Designing an antibody Fv against a DUF937 domain protein

The target is a DUF937 domain-containing protein from Acetobacteraceae, possibly just one domain of it. The site takes in its N-terminal tail, the helical region that follows, and a loop and helix later in the chain.

Target sequence: MGLFNGISGLISGLAEGQPAGSLAEALEGSGISLSDLTQTLRQSDLGPHVASWLGAGENLPVSVEDVRQALGDPLVERIAAQFGIDTSAAAQLLAQHLPAAVSQAAPGDETTDDE

Starting Fv: VH: QVQLPESGPRLVKPSETLSLTCSVSGESVNNETKIWTWIRQHPGKGLEWIGNIILGEVTLYSPSLKTRLTISIDTSKNQFYLRLNSATAADTAVYYCARMGWDRISRRGLYFFMDVWGQGTTVTVSS VL: DIVMTQSPLSLPVTPGEPASISCRSSQSLVDDDGNNYFDWYLQKPGQSPQLLIYLASKRASGVPDRFSGSGSGTYFTLKISRVEAEDVGVYYCMQTWEGHQTFGQGTKVEIK

Structure prediction before any mutation:
């Protein structure tokens, strides 16, 4: 298993301008889907944030601490293990990329409309 | 051309914090496809990896230094930093910052290597 | 930790002659696709290190073709087909298999 194997795919996707699909792919081996994360966040104090990400307006940002509280330490630890980084780093990565990833993967819309 | 000059105090007292700056020019430090790295070289010895910062805020640290080590980025100044708490004489070294670029080895796989290095700065930890 | 062991540690050379440096890792560095997570760096006198070879055998940009790397798994070789005076310095192998990277002890190449 080479260095950055779990996170190399995320970096590759950012280089190709595909941040949402990259996070979903990075999670694939963990048994945690992006929709699972979205639902967990939706049921948390971040519900309004998720609503903004799924809506047409601008995405509300989240803090690292908000993500840790909403997902809980066991889930963040499992994601961190999948990425090959520590839990603080995983929470930072999720806070940074989840809003765009959830927005791009909005339920019931598998493709972007070309208007 | 990308350049990575290091700067900071050349003399640090024992138990104080060793703090260094890497000033990046020719590229944004916020380029999330690159990895920003600290390496050191003890007197008369070889190279030792200290740590990386990736994706703007995600840090990986050498296990032997992890409890004392912080690496951070300031995108507004286009710099990244090394802080090493509780310095001892064993921390005397030349410190380098480096960039890891990449080459693609599969559809999803990247291979990273230190393709750009700073000039190095000597830090002495002494009374 | 993966231990990287270089041989020789000191290599006096005559310009125009070939030179060879070896590096052995305590663990295999090759993945299922045949990629070797192994690099060579050169530190010339008074300079910062520079990348020579990555993926065991690929020359970095600007590196002359007299430098070649080979090997797989646990044993790797750097060859200089005809040494030039500018090739003096300390050569380091490095593994990138694990999250905490490690270097060999270095091989000092100098003119006889």
């Amino acid at each position: 298993m080479g260095l950055f194997n779990g996170i190399s795919g995320l970096i590759s996707g950012l280089a190709e301008g595909q941040p949402a699909g990259s996070l979903a792919e990075a999670l694939e081996g963990s048994g945690i889907s992006l929709s699972d994360l979205t639902q967990t966040l939706r049921q948390s104090d971040l519900g309004p944030h998720v609503a903004s990400w799924l809506g047409a307006g601008e995405n509300l940002p989240v803090s690292v601490e908000d993500v840790r509280q909403a997902l809980g330490d066991p889930l963040v630890e499992r994601i961190a293990a999948q990425f090959g980084i520590d839990t603080s780093a995983a929470a930072q990565l999720l806070a940074q990329h989840l809003p765009a990833a959830v927005s791009q993967a909005a339920p019931g819309d598998e493709t972007t409309d070309d208007e | 051309q990308v350049q990575l000059p290091e700067s900071g105090p050349r003399l640090v007292k024992p138990s104080e914090t060793l703090s260094l700056t890497c000033s990046v020019s020719g590229e944004s430090v916020n380029n999330e496809t690159k990895i920003w790295t600290w390496i050191r070289q003890h007197p008369g010895k070889g190279l030792e990896w200290i740590g990386n910062i990736i994706l703007g805020e995600v840090t990986l640290y050498s296990p032997s230094l992890k409890t004392r080590l912080t690496i951070s980025i300031d995108t507004s100044k286009n710099q990244f930093y090394l802080r090493l708490n509780s310095a001892t004489a064993a921390d005397t070294a030349v410190y380098y910052c480096a960039r890891m670029g990449w080459d693609r080895i599969s559809r999803r796989g990247l291979y990273f290597f230190m393709d750009v290095w700073g000039q190095g700065t000597t830090v002495t930890v002494s009374s | 930790d993966i231990v990287m062991t270089q041989s020789p540690l000191s290599l006096p050379v005559t310009p125009g002659e070939p030179a060879s440096i070896s590096c052995r890792s305590s663990q295999s560095l090759v993945d299922d696709d045949g990629n070797n997570y192994f690099d060579w760096y050169l530190q010339k006198p008074g300079q910062s290190p520079q990348l020579l070879i990555y993926l065991a055998s690929k020359r970095a940009s600007g590196v002359p073709d007299r430098f070649s790397g080979s090997g797989s798994g646990t044993y790797f070789t750097l060859k200089i087909s005809r040494v030039e005076a500018e090739d003096v310095g300390v050569y380091y192998c490095m593994q990138t298999w694990e999250g905490h990277q490690t270097f060999g002890q270095g091989t000092k190449v100098e003119i006889k």

All structures and effects on binding here are computed, not measured. Numbering runs sequentially along each chain rather than by an antibody scheme. Binder residues carry VH or VL, and unmarked residues are the target's. Each variant is built on, and compared with, the best so far, called the working design.

1. VH L55S is predicted to underperform the starting design. In CDR-H2, VH Leu55 packs against Ile11 and Leu93, and its backbone hydrogen-bonds to Gln96. With serine the complex cannot be modelled reliably, probably because a small polar group covers those hydrophobic residues poorly.

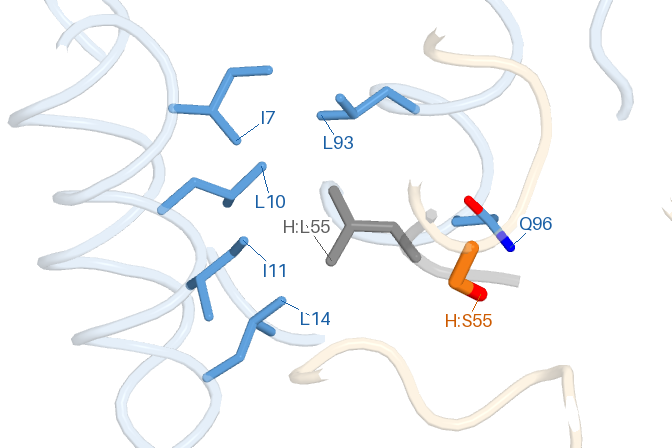
VH L55S near Ile11, Leu93 and Gln96, with the old side chain gray, the new one orange and target residues blue. Here and below, any dashes link polar atoms that lie close in one sampled model; the text goes by what most predictions agree on, which may be fewer bonds.

2. With VH L55V + VL Y37R, the complex is expected to be more stable. VH Val55 keeps only the Ile11 contact. In CDR-L1, VL Arg37 rests against Gly2 as the tyrosine did, and adds hydrogen bonds to Asn5 and the Leu3 backbone. That grip on the tail may explain the gain, though neither edit is tested alone. This becomes the working design.

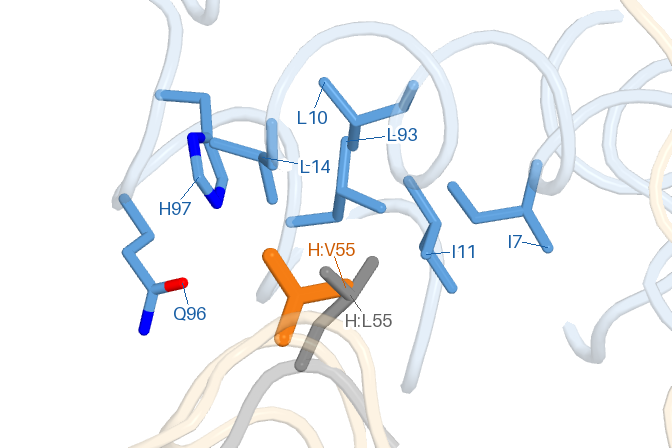
VH L55V among Leu10, Ile11, Leu14 and Leu93.

3. In the presence of VH V58R, predicted binding appears greatly diminished. VH Val58 sits against Ala89, Gln92 and Leu93 on the later helix. The variant has no trustworthy placement, suggesting that a long, charged side chain suits this largely nonpolar patch badly.

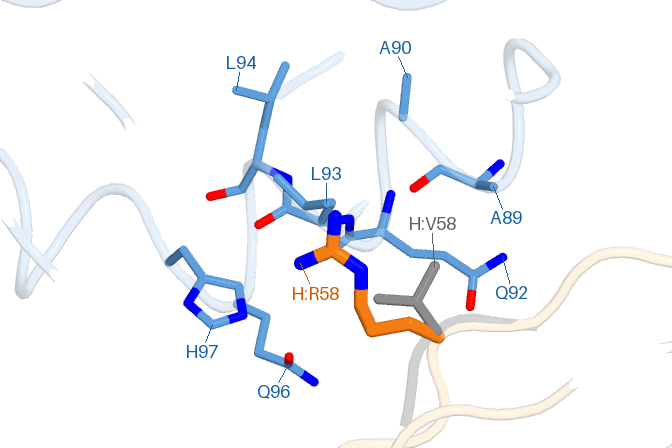
VH V58R, overlaid on the earlier pose, beside Ala89, Gln92 and Leu93.

4. Applied to the working design, VH T33Y + VH E57S + VL D32W strongly disfavors modelled binding. VH Thr33 in CDR-H1 contacts Ile11 and Ala15, VH Glu57 grazes Gln92 and Gln96, and VL Asp32 lies against Met1. Either new aromatic could cause crowding, but without a dependable structure the cause stays open.

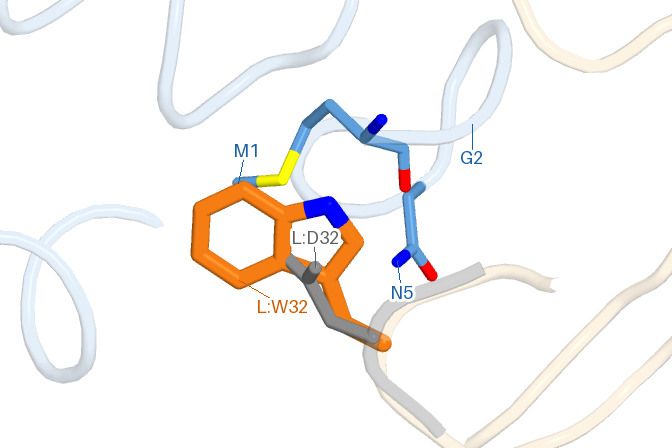
VL D32W, overlaid on the earlier pose, near Met1, Gly2 and Asn5.

5. After VL G99L, predicted affinity is about level with the working design. VL Gly99 in CDR-L3 only brushes Leu3, whereas leucine reaches Ile7. VH Trp102 also gains Ile11 and Ala15, but VH Ile35 and VH Met100 lose Phe4, so gains and losses may cancel. The edit is not kept.

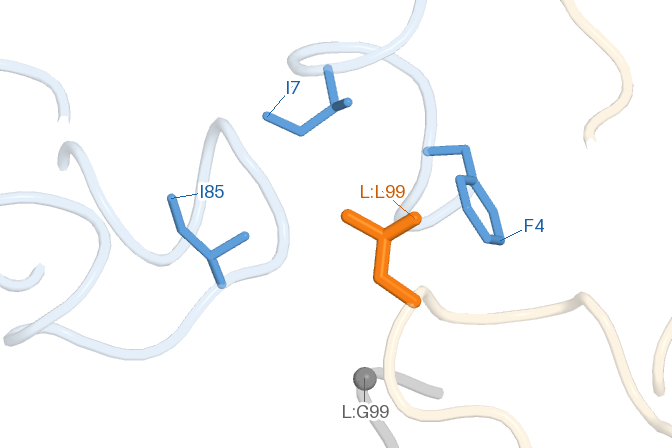
VL G99L near Phe4, Ile7 and Ile85, with the old binder overlaid on the new pose.

6. The VL W97Y variant is predicted to perform on par with the working design. Both rings pack against Met1, and both residues make backbone-to-backbone hydrogen bonds with Gly2 and Leu3. Those bonds need no particular side chain, which probably explains the tolerance. Tryptophan stays.

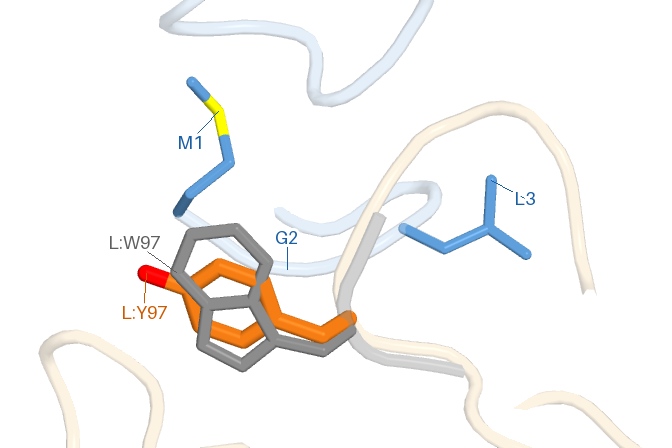
VL W97Y alongside Met1, Gly2 and Leu3.

7. VH L60Y + VH L110Q falls far short of the working design in the prediction. VH Leu60 covers Ile85 and Ala89. In CDR-H3, VH Leu110 lies along Ser8, Ile11 and Ser12, with a backbone hydrogen bond to Ser8. No convincing complex emerges, and either extra bulk at the first position or polarity at the second could be responsible.

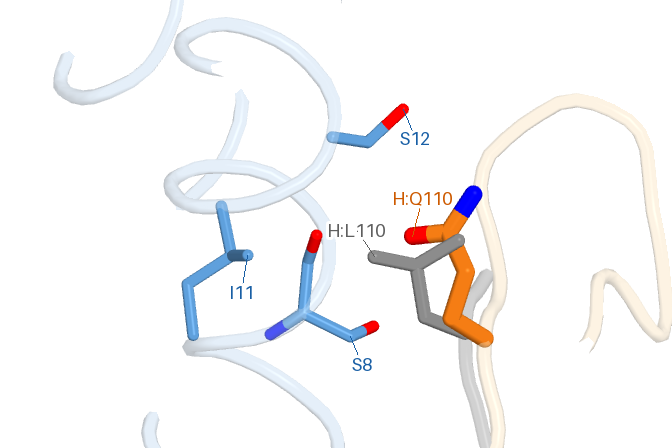
VH L110Q, overlaid on the earlier pose, by Ser8, Ile11 and Ser12.

8. Given VH V55L + VH M100N + VH L110V, the complex is expected to be much less stable. VH Val55 and VH Leu110 both touch Ile11, and VH Met100 touches Phe4. The variant's pose is uncertain. Asparagine is a poor partner for a phenyl ring and valine shortens the reach of VH position 110, but these effects cannot be separated.

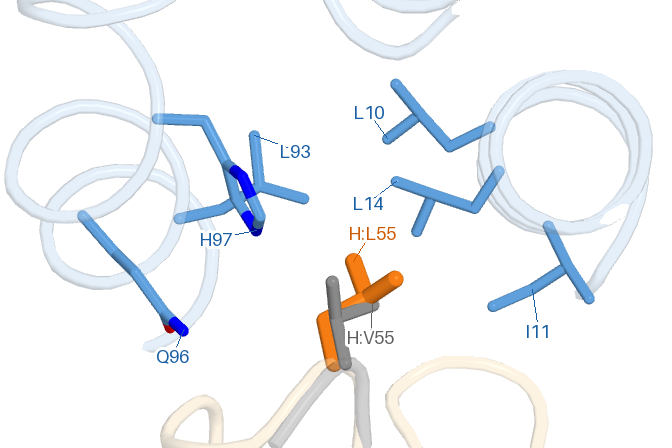
VH V55L near Leu10, Ile11, Leu93 and His97.

9. With VH R108I + VL D32L + VL G99F, modelled binding appears far weaker. VH Arg108 shares a backbone hydrogen bond with Gly9, while the two VL positions sit by Met1 and Leu3. There is no reliable pose to inspect. Removing a positive charge near Glu25 and Glu28 is one possible cause.

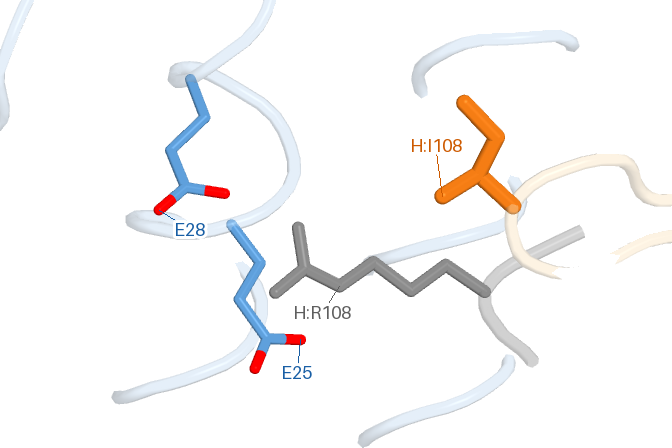
VH R108I, overlaid on the earlier pose, near Glu25 and Glu28.

10. VH T59F + VH G109S + VH F112P heavily disfavors predicted binding. VH Thr59 hydrogen-bonds to Gln92 through both backbone and side chain, VH Gly109 skims Ser8, and VH Phe112 spans Phe4, Ser8 and Ile11. The edits remove a bonding hydroxyl and a central ring and may stiffen CDR-H3. Any of these could leave the Fv without a clear placement.

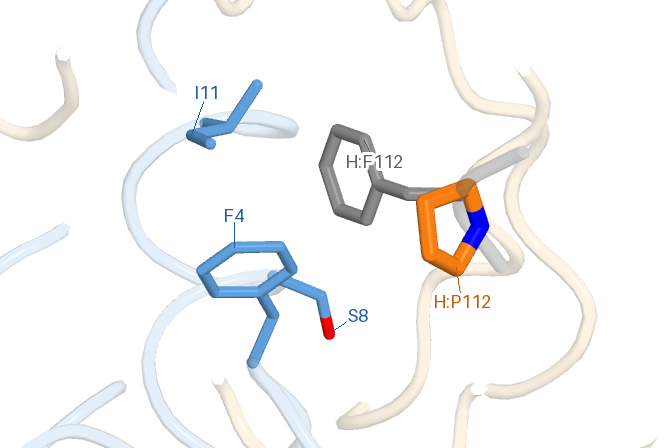
VH F112P, overlaid on the earlier pose, against Phe4, Ser8 and Ile11.

11. After VH F112L + VL Q101E, the binder shows a large loss in predicted affinity. Leucine offers Phe4 and Ile11 less surface than VH Phe112 does, and glutamate puts a charge where VL Gln101 packs against Leu3. Both are plausible costs, though the modelled complex is too uncertain to check them.

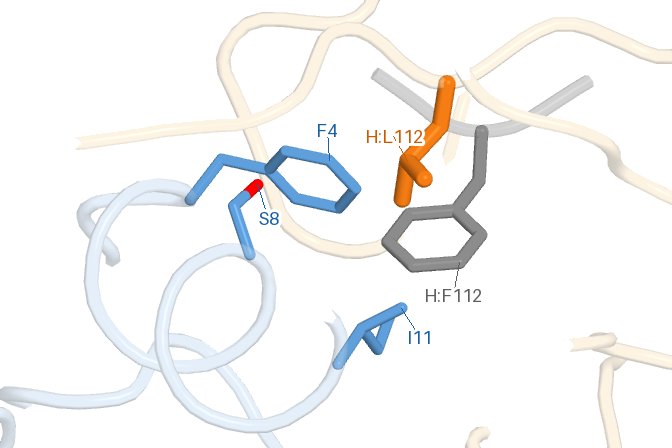
VH F112L facing Phe4, Ser8 and Ile11.

12. The VH I54F variant is predicted to perform better than the working design. Both residues pack against Phe4, and the broader aromatic face likely fits it better. Elsewhere, VH Leu60 trades Ala89 for Asp86, and VH Arg108 gains a hydrogen bond to the Glu25 backbone. The edit is carried forward.

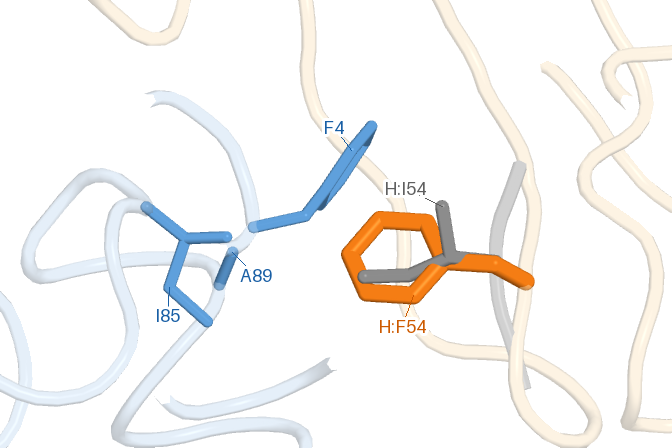
VH I54F next to Phe4, Ile85 and Ala89.

13. VH V55L + VH R108K + VL G99W is predicted to outperform the working design by a wide margin. VH Leu55 adds Leu10 while keeping Ile11 and the backbone hydrogen bond to His97 that valine makes by this stage. VH Lys108 replaces the arginine's Glu28 salt bridge and hydrogen bonds to Ser8 and Glu25 with a salt bridge to Glu25. VL Trp99 reaches Ile85 and Asp86, which glycine could not. The added packing may outweigh the hydrogen bonds lost, including those to the Met1 and Leu3 backbone, though no edit is isolated. All three are kept.

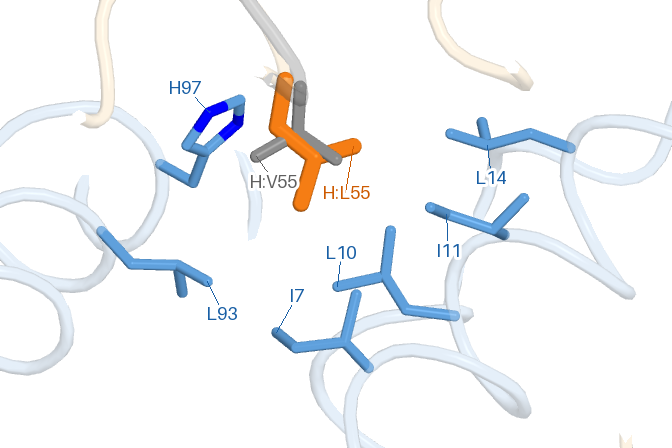
VH V55L among Leu10, Ile11, Leu14 and His97.

14. With VH I35P + VH V58L, the complex is expected to be much less stable. VH Pro35 still touches Phe4, as isoleucine did. VH Leu58 keeps Gln92 and Leu93 but loses Ala89. Nearby, VH Leu55 lets go of Leu10 and His97, and VH Glu57 loses its backbone hydrogen bond to Gln96. The longer side chain may displace CDR-H2, or proline may distort the neighboring CDR-H1.

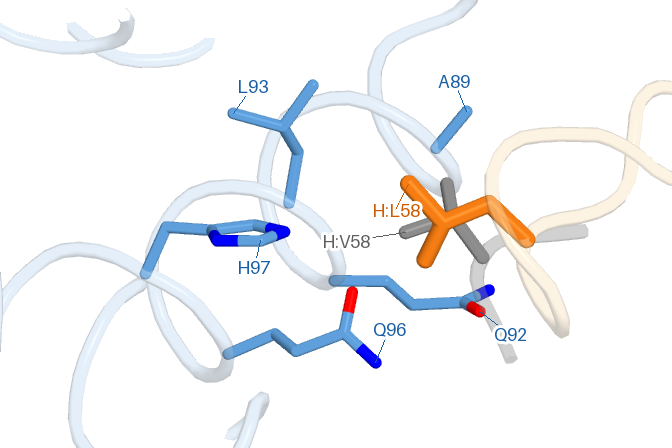
VH V58L beside Ala89, Gln92 and Leu93.

15. In the presence of VH M100R + VH R107Y + VH K108I, computed binding drops sharply. Arginine replaces the methionine against Phe4, and isoleucine cannot form VH Lys108's salt bridge with Glu25. VH Arg107 makes only glancing contact with Ser12, so the other two edits look likelier causes, but no credible pose is available to settle it.

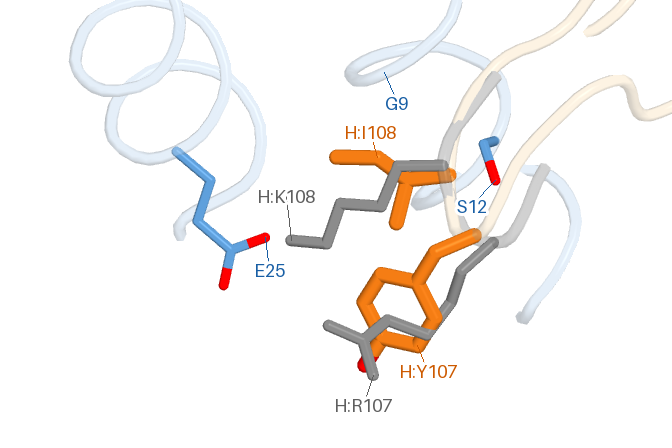
VH K108I + VH R107Y, overlaid on the earlier pose, near Gly9, Ser12 and Glu25.

16. Applied to the working design, VH G56T strongly disfavors predicted binding and leaves the pose unresolved. VH Gly56 hardly meets Gln96, so lost contacts do not explain this. The CDR-H2 turn may need a backbone shape that glycine adopts easily, or may lack room for a branched side chain.

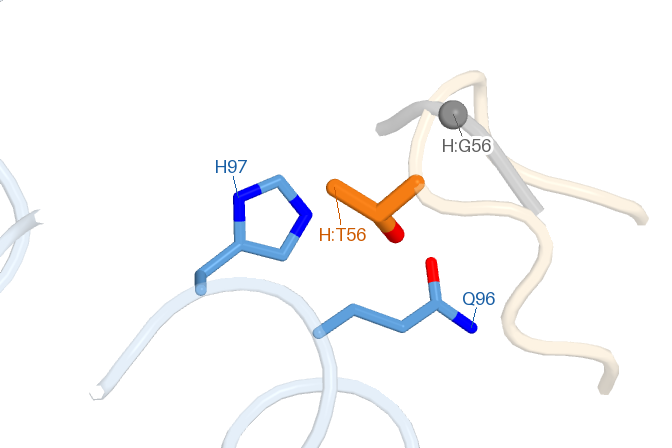
VH G56T, overlaid on the earlier pose, near Gln96 and His97.

17. After VH I35P + VH L60V, predicted affinity is far below the working design's. VH Leu60 reaches Phe4, Ile85, Asp86 and Ala89, whereas valine retains only Ile85. VH Pro35 keeps Phe4, but VH Met100 loses it. Thinner packing around Phe4 is a reasonable explanation, though the proline, shared with variant 14, could also contribute.

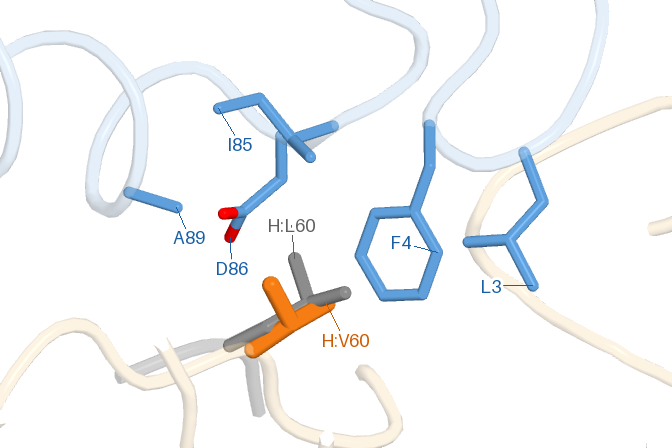
VH L60V near Phe4, Ile85, Asp86 and Ala89.

The best design overall is variant 13, with a confidently modelled interface and predicted binding far better than the start. It carries VH I54F + VH R108K + VL Y37R + VL G99W, with VH position 55 back at leucine.

Final Fv: VH: QVQLPESGPRLVKPSETLSLTCSVSGESVNNETKIWTWIRQHPGKGLEWIGNIFLGEVTLYSPSLKTRLTISIDTSKNQFYLRLNSATAADTAVYYCARMGWDRISRKGLYFFMDVWGQGTTVTVSS VL: DIVMTQSPLSLPVTPGEPASISCRSSQSLVDDDGNNRFDWYLQKPGQSPQLLIYLASKRASGVPDRFSGSGSGTYFTLKISRVEAEDVGVYYCMQTWEWHQTFGQGTKVEIK

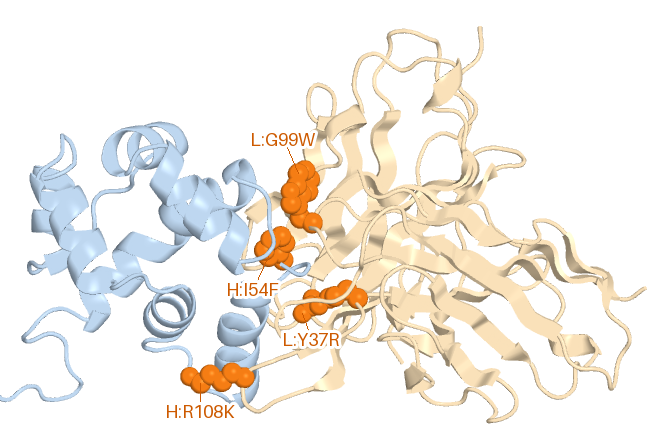
The final complex, target pale blue and binder pale orange, with side chains that differ from the start as orange spheres.

The predictions favor a hydrophobic center built around the target's Phe4 and Ile11. VH Ile35, VH Phe54, VH Leu60, VH Met100 and VH Phe112 surround Phe4, with the aromatic at VH position 54 supported by a single edit. VH Thr33, VH Leu55, VH Leu110 and VH Phe112 cover Ile11. Along the later helix, the preferred arrangement is a nonpolar VH residue 55, VH Gly56, a compact VH Val58, and VH Thr59 bonding to Gln92.

Around the rim, the favored design holds the tail's backbone with VL Arg37, VL Thr96 and VL Trp97, where tyrosine serves about equally well. It lays VL Trp99 over Ile85 and Asp86, and pairs VH Lys108, VH Arg104 and VH Lys66 with Glu25, Glu16 and Asp86, respectively.

The clearest things to avoid are serine at VH position 55, threonine at 56 and arginine at 58. On weaker evidence from combined edits, the predictions also discourage polar or smaller replacements in the hydrophobic center, proline at VH positions 35 and 112, and losing the positive charge at VH position 108.